# Fitting a minibinder to a bacterial DUF4259 protein

The target is a bacterial protein containing a DUF4259 domain. The binding site combines helices rich in aromatic side chains with neighbouring loops.

Target sequence: MGDWGNNPWDNDAAADWFHRFWSDTDKSNFEFLISEINNFNPDTDRYDAVRAACYILQTLGIPHVWPVKHLDILKETLEKALLILTNMINPPNDKWLFLEDCDDEMLHAISEQITAIKLRLEELA

The binder is a minibinder of 82 residues with two main helices.

Starting design: NSEGLSEEEIEKLEELEKLQEKLRKAMFKTLKKIIDLQIRMGRRGKNPGKKDKTRERYEKEINRLRSEPKKLLREFIEELRQ

The two are predicted to dock like this:
């Protein structure tokens, strides 16, 4: 699998994830996004895909933009995204060691996503 | 629920719904285009010592794409305050 940078769009897994997200014609794309985040399993799931999902969430996770039928879980989804990204940087156990030997540039890119998610949560408060 | 609402209040709610839908569609479509361009730029890499006109074109288009949703968001917020 190819990557070319540290941003949430800088790899083929993320590109595939975004293309799946954009291709949904039945308005189930936000259900796909919500499931990627809320059902994330560090044993089996890829950190690149969930980072891409978090990027959509940090950008569109505004009450006036988010789909009305999913507003009731927007806060919970943002909280889960924050936990996932935080665990990538500060692993609570071996299952979260996605970034073993990671460089500072990757830590910075993930930290920027964390900051954006925190801002969205503060706007809900 | 329109029960107990004046004709003017109903018209304002309909206008807000239309503006909100326009905002949602613009945010969604613009983000899709921006991410597609960001992926294309990343896959090109860099050619040290040379000006990359294609990368510059993508960056200009991304900047252009960011302005329309910001304008619509401001319009929507202003309409809500009325």
């Amino acid at each position: 699998m190819g990557d070319w940078g540290n941003n949430p769009w800088d790899n083929d897994a993320a590109a595939d994830w975004f293309h799946r997200f954009w291709s949904d014609t039945d308005k189930s794309n936000f259900e796909f996004l919500i499931s990627e985040i809320n059902n994330f399993n560090p044993d089996t799931d890829r950190y690149d895909a969930v980072r891409a999902a978090c990027y959509i969430l940090q950008t569109l996770g505004i009450p006036h933009v988010w789909p009305v039928k999913h507003l009731d879980i927007l806060k919970e989804t943002l909280e889960k995204a924050l936990l996932i990204l935080t665990n990538m940087i500060n692993p609570p156990n071996d299952k979260w060691l996605f970034l073993e030997d990671c460089d500072d540039e990757m830590l910075h890119a993930i930290s920027e996503q964390i900051t954006a998610i925190k801002l969205r949560l503060e706007e809900l408060a | 629920n329109s029960e107990g609402l004046s004709e003017e209040e109903i018209e304002k709610l309909e206008e807000l719904e239309k503006l909100q839908e326009k905002l949602r569609k613009a945010m969604f479509k613009t983000l899709k285009k921006i991410i597609d361009l960001q992926i294309r730029m990343g896959r090109r890499g860099k050619n040290p010592g040379k000006k990359d006109k294609t990368r510059e074109r993508y960056e200009k288009e991304i900047n252009r794409l960011r302005s329309e949703p910001k304008k619509l968001l401001r319009e929507f917020i202003e309409e809500l305050r009325q």

The binder's first helix runs from target His64 and Val65, past Trp22 and Tyr55, to Trp4 and Asp12. Its second helix also meets target His64. All structures and binding effects described here are computed, not measured in a laboratory. Every substitution is in the binder, and each trial is built on and compared with the best design so far.

## Along the first helix

What happens when Arg24 is changed to Leu? Predicted binding is unchanged. Arginine lies against target Val65, and leucine keeps that contact while also reaching target Pro67. Binder Gln20 gains a hydrogen bond to the target's Val65 backbone, and Ile35 meets target Trp22. Either side chain can apparently cover the valine, so the added contacts bring no advantage. Arg24 stays.

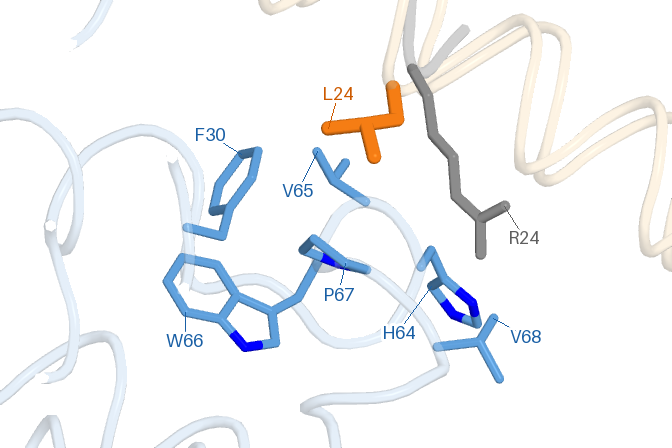
Arg24 to Leu near target Val65 and Pro67, with the old side chain gray, the new one orange and target residues blue. Each close-up shows one of several predicted models, with close polar atoms joined by dashes; the description keeps to bonds found in a majority of the models.

How does the design respond to Ile35 to Leu together with Ile39 to Leu? It comes out behind in the prediction. Leu35 keeps target Phe18 and Tyr55 and adds Trp9, while Leu39 keeps target Ala15 but trades Trp4 for Trp9. Leucine branches farther from the backbone than isoleucine, so shape may matter on this aromatic surface, although neither substitution is tested alone. Both isoleucines remain.

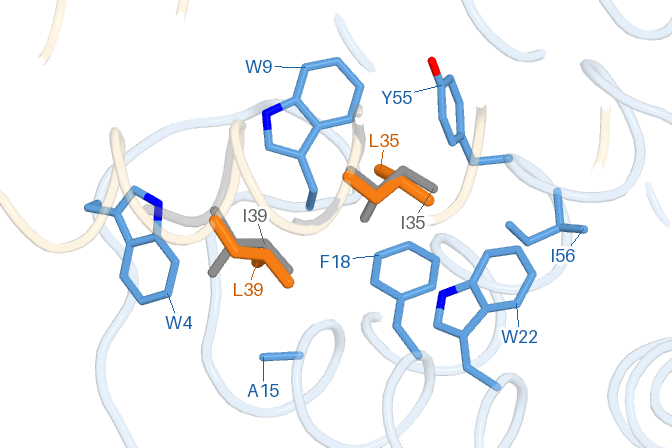
Ile35 to Leu and Ile39 to Leu among target Trp4, Trp9, Ala15, Phe18 and Tyr55.

## The histidine loop and the tryptophan patches

What does Ile77 to Tyr do on the second helix? This substitution is expected to enhance affinity. Isoleucine has no lasting contact with the target, whereas tyrosine reaches target His64, already flanked by binder Phe76 and Leu80. The hydrogen bond from binder Gln20 also moves from that histidine's backbone to its side chain. The longer aromatic residue probably helps enclose the histidine ring, and Tyr77 is carried forward.

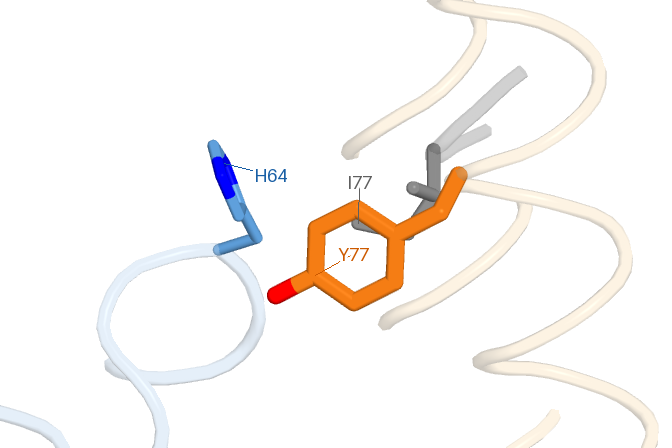
Ile77 to Tyr beside target His64.

What follows from Asp36 to Trp, Gln38 to Asn and Arg43 to Glu? Predicted binding is reduced. Asp36 only grazes target Trp22, and its replacement rests on target His19. Asn38 keeps the contact with target Trp9 and adds a hydrogen bond to it. Glu43 loses both the arginine's contact with target Trp4 and its salt bridge to Asp12, although binder Lys46 now pairs with that aspartate. Placing an acid near another acid may be costly, but the three effects cannot be separated. None is kept.

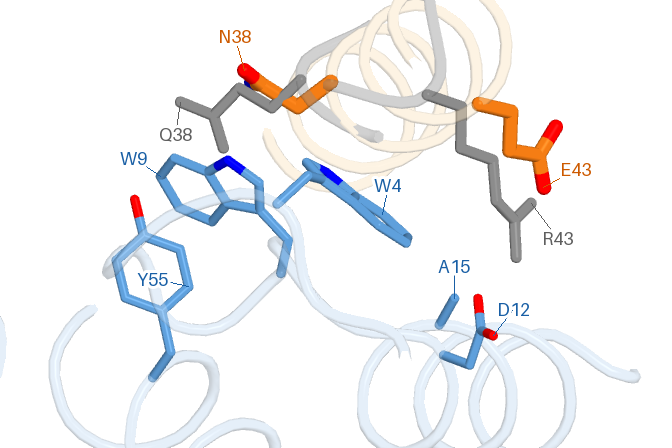
Gln38 to Asn and Arg43 to Glu near target Trp4, Trp9 and Asp12.

How do Gln38 to Ile, Ile39 to Met and Tyr77 to Gln fare together? The variant comes out far behind in the prediction, with no reliable placement on the target. The original residues touch target Trp9, the Trp4 and Ala15 patch, and His64, respectively. Disturbing both ends of the interface at once may be too much, but there are no dependable new contacts to explain the result. The variant is dropped.

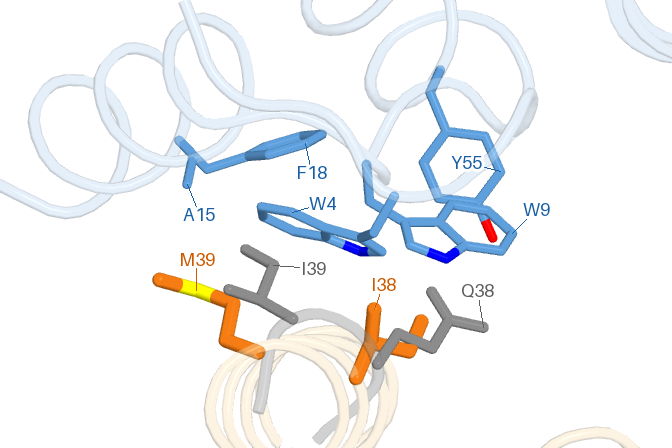
Gln38 to Ile and Ile39 to Met, laid onto the earlier design's pose near target Trp4, Trp9 and Ala15.

What is the effect of Lys32 to Arg with Arg43 to Lys? The prediction shows no real change in binding. Position 32 still leans on target Trp22. Lys43 keeps target Trp4 but lacks the salt bridge to Asp12. Elsewhere, binder Met27 reaches target Ile62, and the Gln20 hydrogen bond returns to the target's His64 backbone. The salt bridge therefore seems dispensable here, where both positions remain long and positively charged. The best design so far stands.

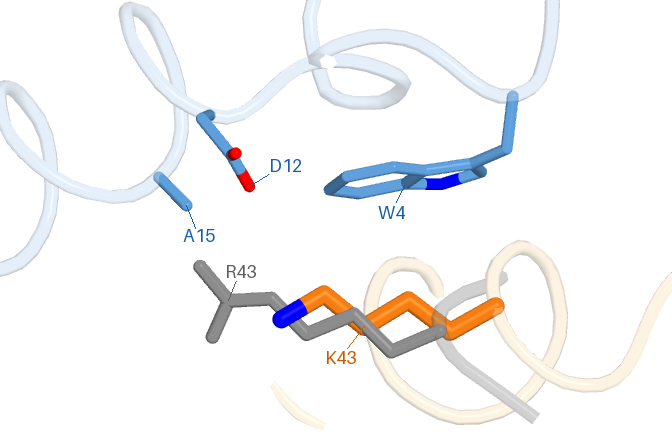
Arg43 to Lys near target Trp4, Asp12 and Ala15.

And Gln20 to Glu combined with Lys32 to His? This design is predicted to bind more tightly. Glu20 keeps the hydrogen bond to target His64 and also settles against that residue, while His32 takes over the lysine's contact with target Trp22. A carboxylate is a good partner for a histidine donor, and a histidine ring can lie against tryptophan, so either could contribute. Both are carried forward.

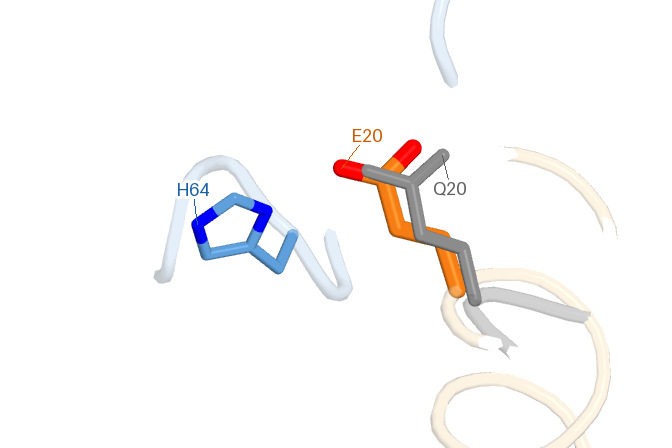
Gln20 to Glu beside target His64.

What comes of Phe28 to Met, His32 to Lys and Gly45 to Lys? Predicted binding stays level. Methionine touches the same target residues as phenylalanine, namely Phe21, Trp22 and Phe30. Lys32 remains on target Trp22, position 45 stays clear of the target, and binder Ile39 exchanges target Phe18 for Trp4. Position 28 apparently does not need a ring. The return of Lys32 also hints, without proving it, that Glu20 matters more in the preceding trial. Nothing is adopted.

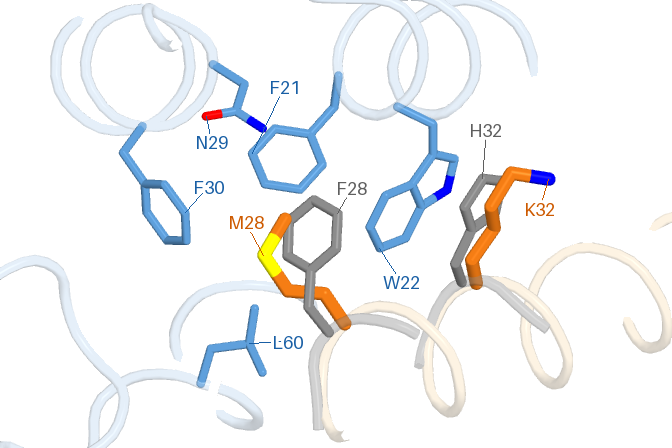
Phe28 to Met and His32 to Lys near target Phe21, Trp22 and Phe30.

## The second helix and its neighbours

What about Arg81 to Lys? No change in affinity is expected. Neither residue makes sustained contact with the target, and the positive charge is preserved, so the interface has little reason to respond. Arg81 is retained.

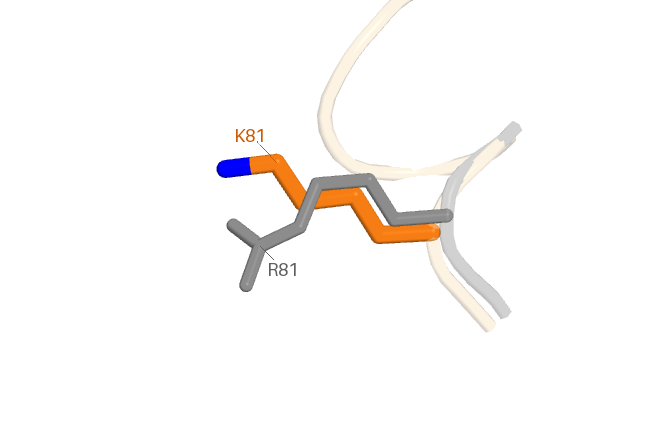
Arg81 to Lys, with no target residue close enough to be drawn.

What happens with Phe76 to Trp? The design is predicted to bind much more weakly. Tryptophan still touches target His64, but binder Tyr77 no longer does, and the distant Ile39 loses target Phe18. The larger ring probably crowds the arrangement around the histidine. Because this substitution is made alone, the loss can be assigned to it, and Phe76 stays.

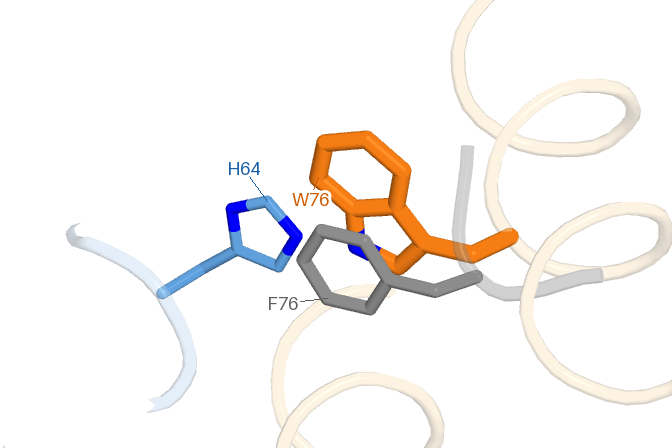
Phe76 to Trp beside target His64.

How does the interface respond to Leu23 to Glu, Leu73 to Lys and Tyr77 to Glu? Predicted binding is greatly reduced. Leu23 covers target Val65, whereas Glu23 merely brushes target His64. Lys73 gives up target Ile62, Glu77 gives up target His64, and binder Glu20 loses its hydrogen bond to that histidine. Charged groups are costly to bury and likely make poor replacements for the hydrophobic cover on this loop. All three are discarded.

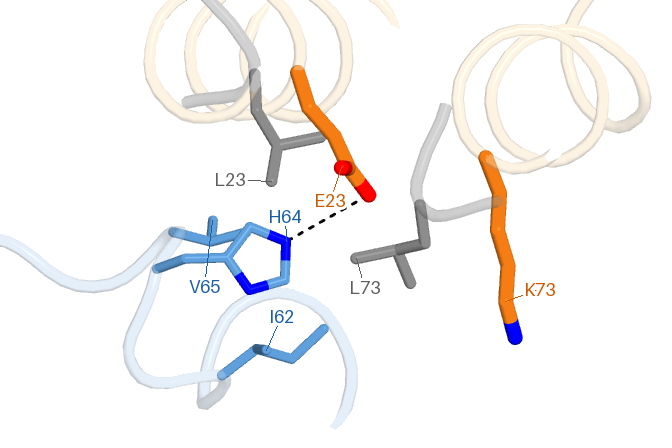
Leu23 to Glu and Leu73 to Lys near target Ile62, His64 and Val65.

What results from Phe28 to Met, Met41 to Ala and Pro69 to Met? Predicted binding is improved. Met28 keeps target Phe21, Trp22 and Phe30 and adds Leu60. Position 41 stays off the target, while Met69 reaches target Thr59, with which proline has no lasting contact. Binder Gln38 and Arg66 both gain hydrogen bonds to target Tyr55, although Ile39 loses target Phe18.

Removing a proline may let the second helix settle more favorably. Met28 also appears in an earlier neutral trial, which points toward the other substitutions or the combination, but none is isolated. All three enter the best design so far.

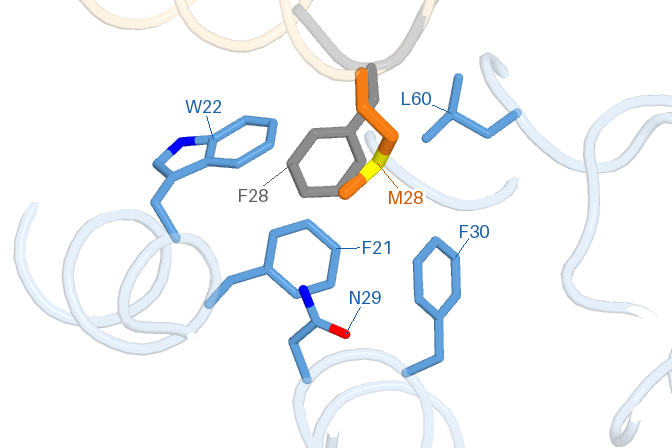
Phe28 to Met near target Phe21, Trp22, Phe30 and Leu60.

What do Arg43 to Val and Leu73 to Trp bring? They are expected to reduce affinity sharply. Val43 keeps target Trp4 but cannot form the salt bridge to Asp12. Trp73 leaves target Ile62 to touch and hydrogen-bond with His64, and the binder shifts. Despite some new contacts, binder Leu23 loses target Val65, Met28 loses target Phe21, and Gln38 loses its bond to target Tyr55. Since the Lys43 variant tolerates losing the salt bridge, crowding by Trp73 is a plausible cause. Neither substitution is kept.

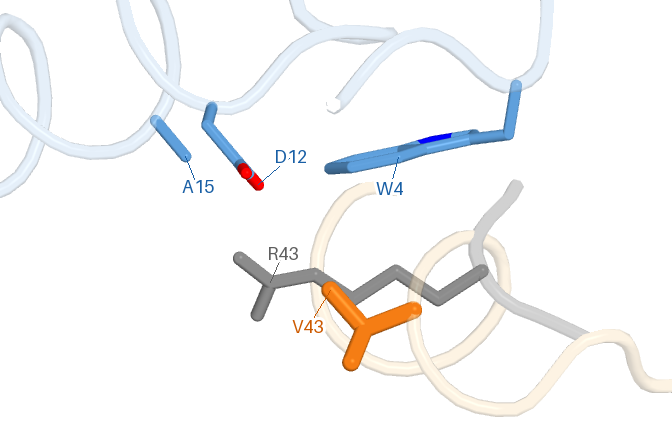
Arg43 to Val near target Trp4, Asp12 and Ala15.

## The centre of the interface

How does Leu31 to Phe fare alongside Glu68 to Lys? The pair comes out far behind in the prediction. Leucine sits among target Trp22, Thr59 and Leu60, and phenylalanine loses Leu60. Position 68 stays clear of the target. Binder Gln38 and Arg66 lose their hydrogen bonds to target Tyr55, and Leu73 moves from target Ile62 to His64. The ring may fit poorly among these neighbours, though the charge reversal could also contribute. The pair is set aside.

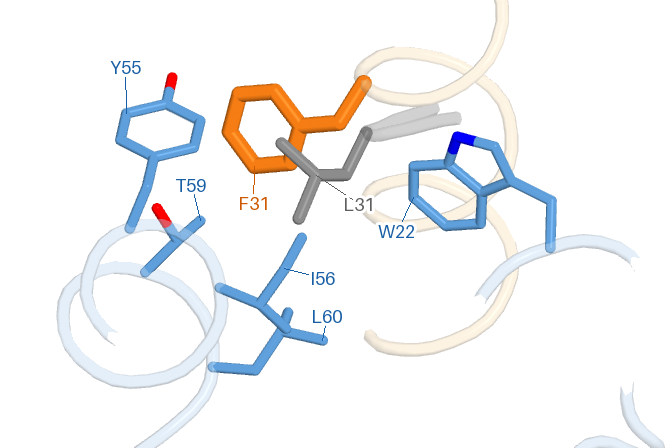
Leu31 to Phe among target Trp22, Tyr55, Thr59 and Leu60.

What if Leu31 to Phe is paired with Ile35 to Val? Predicted binding is about the same as for the best design so far. Phe31 now keeps all the leucine's partners and adds target Tyr55 and Ile56. Val35 retains target Phe18 and Tyr55 and gains Trp22, while binder Arg66 loses its bond to that tyrosine. A smaller residue one helical turn away plausibly makes room for the ring. With no net gain, Leu31 and Ile35 remain.

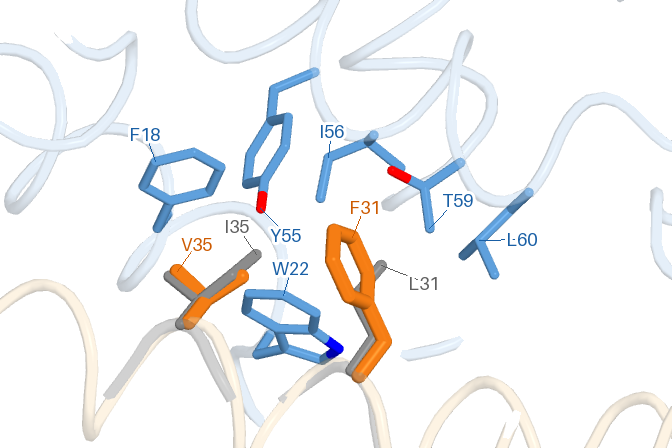
Leu31 to Phe and Ile35 to Val near target Phe18, Trp22, Tyr55 and Ile56.

And if Leu31 to Phe comes with Asn1 to Ser and Ile34 to Val? Much weaker binding is predicted. Positions 1 and 34 have no sustained target contact before or after, and Phe31 again misses target Leu60. The binder shifts, bringing its Ile35 and Ile39 onto target Trp9, but it loses the hydrogen bonds to target Tyr55 and the contact between its Leu73 and target Ile62. Trimming position 34 apparently does not make room as trimming position 35 does. The variant is not kept.

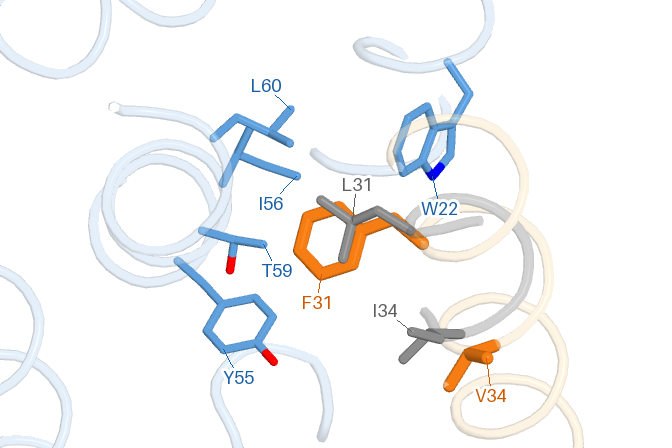
Leu31 to Phe and Ile34 to Val near target Trp22, Thr59 and Leu60.

## The whole interface

The best design overall carries Gln20 to Glu, Phe28 to Met, Lys32 to His, Met41 to Ala, Pro69 to Met and Ile77 to Tyr. It comes out far ahead of the starting design in the prediction, and its interface is modelled with confidence.

Final design: NSEGLSEEEIEKLEELEKLEEKLRKAMMKTLHKIIDLQIRAGRRGKNPGKKDKTRERYEKEINRLRSEMKKLLREFYEELRQ

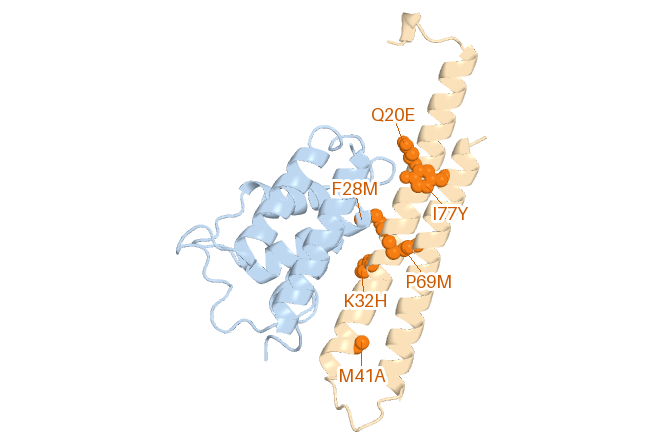
The final complex, with the target pale blue, the binder pale orange and side chains that differ from the start as orange spheres.

The predictions favor a binder that encloses target His64 with Phe76, Tyr77 and Leu80 and offers it a hydrogen bond from Glu20. Hydrophobic residues at binder positions 23, 27 and 73 cover the neighbouring target Val65, Leu60 and Ile62. In the centre, they favor Met or Phe at 28, Leu31 and Ile35 against the target's aromatic helices, with Met69 on target Thr59 and Gln38 bonding to target Tyr55. Ile39 and a long, positively charged residue at 43 suit the far end, while positions 24, 32 and 81 tolerate the alternatives tried.

The clearest thing to avoid is tryptophan at 76. Combined substitutions also argue against tryptophan at 73, charges in place of the hydrophobic cover on the histidine loop, leucine at both 35 and 39, and phenylalanine at 31 without a smaller residue at 35. For this target, the predictions reward side chains that fit the available space more than added bulk or extra contacts.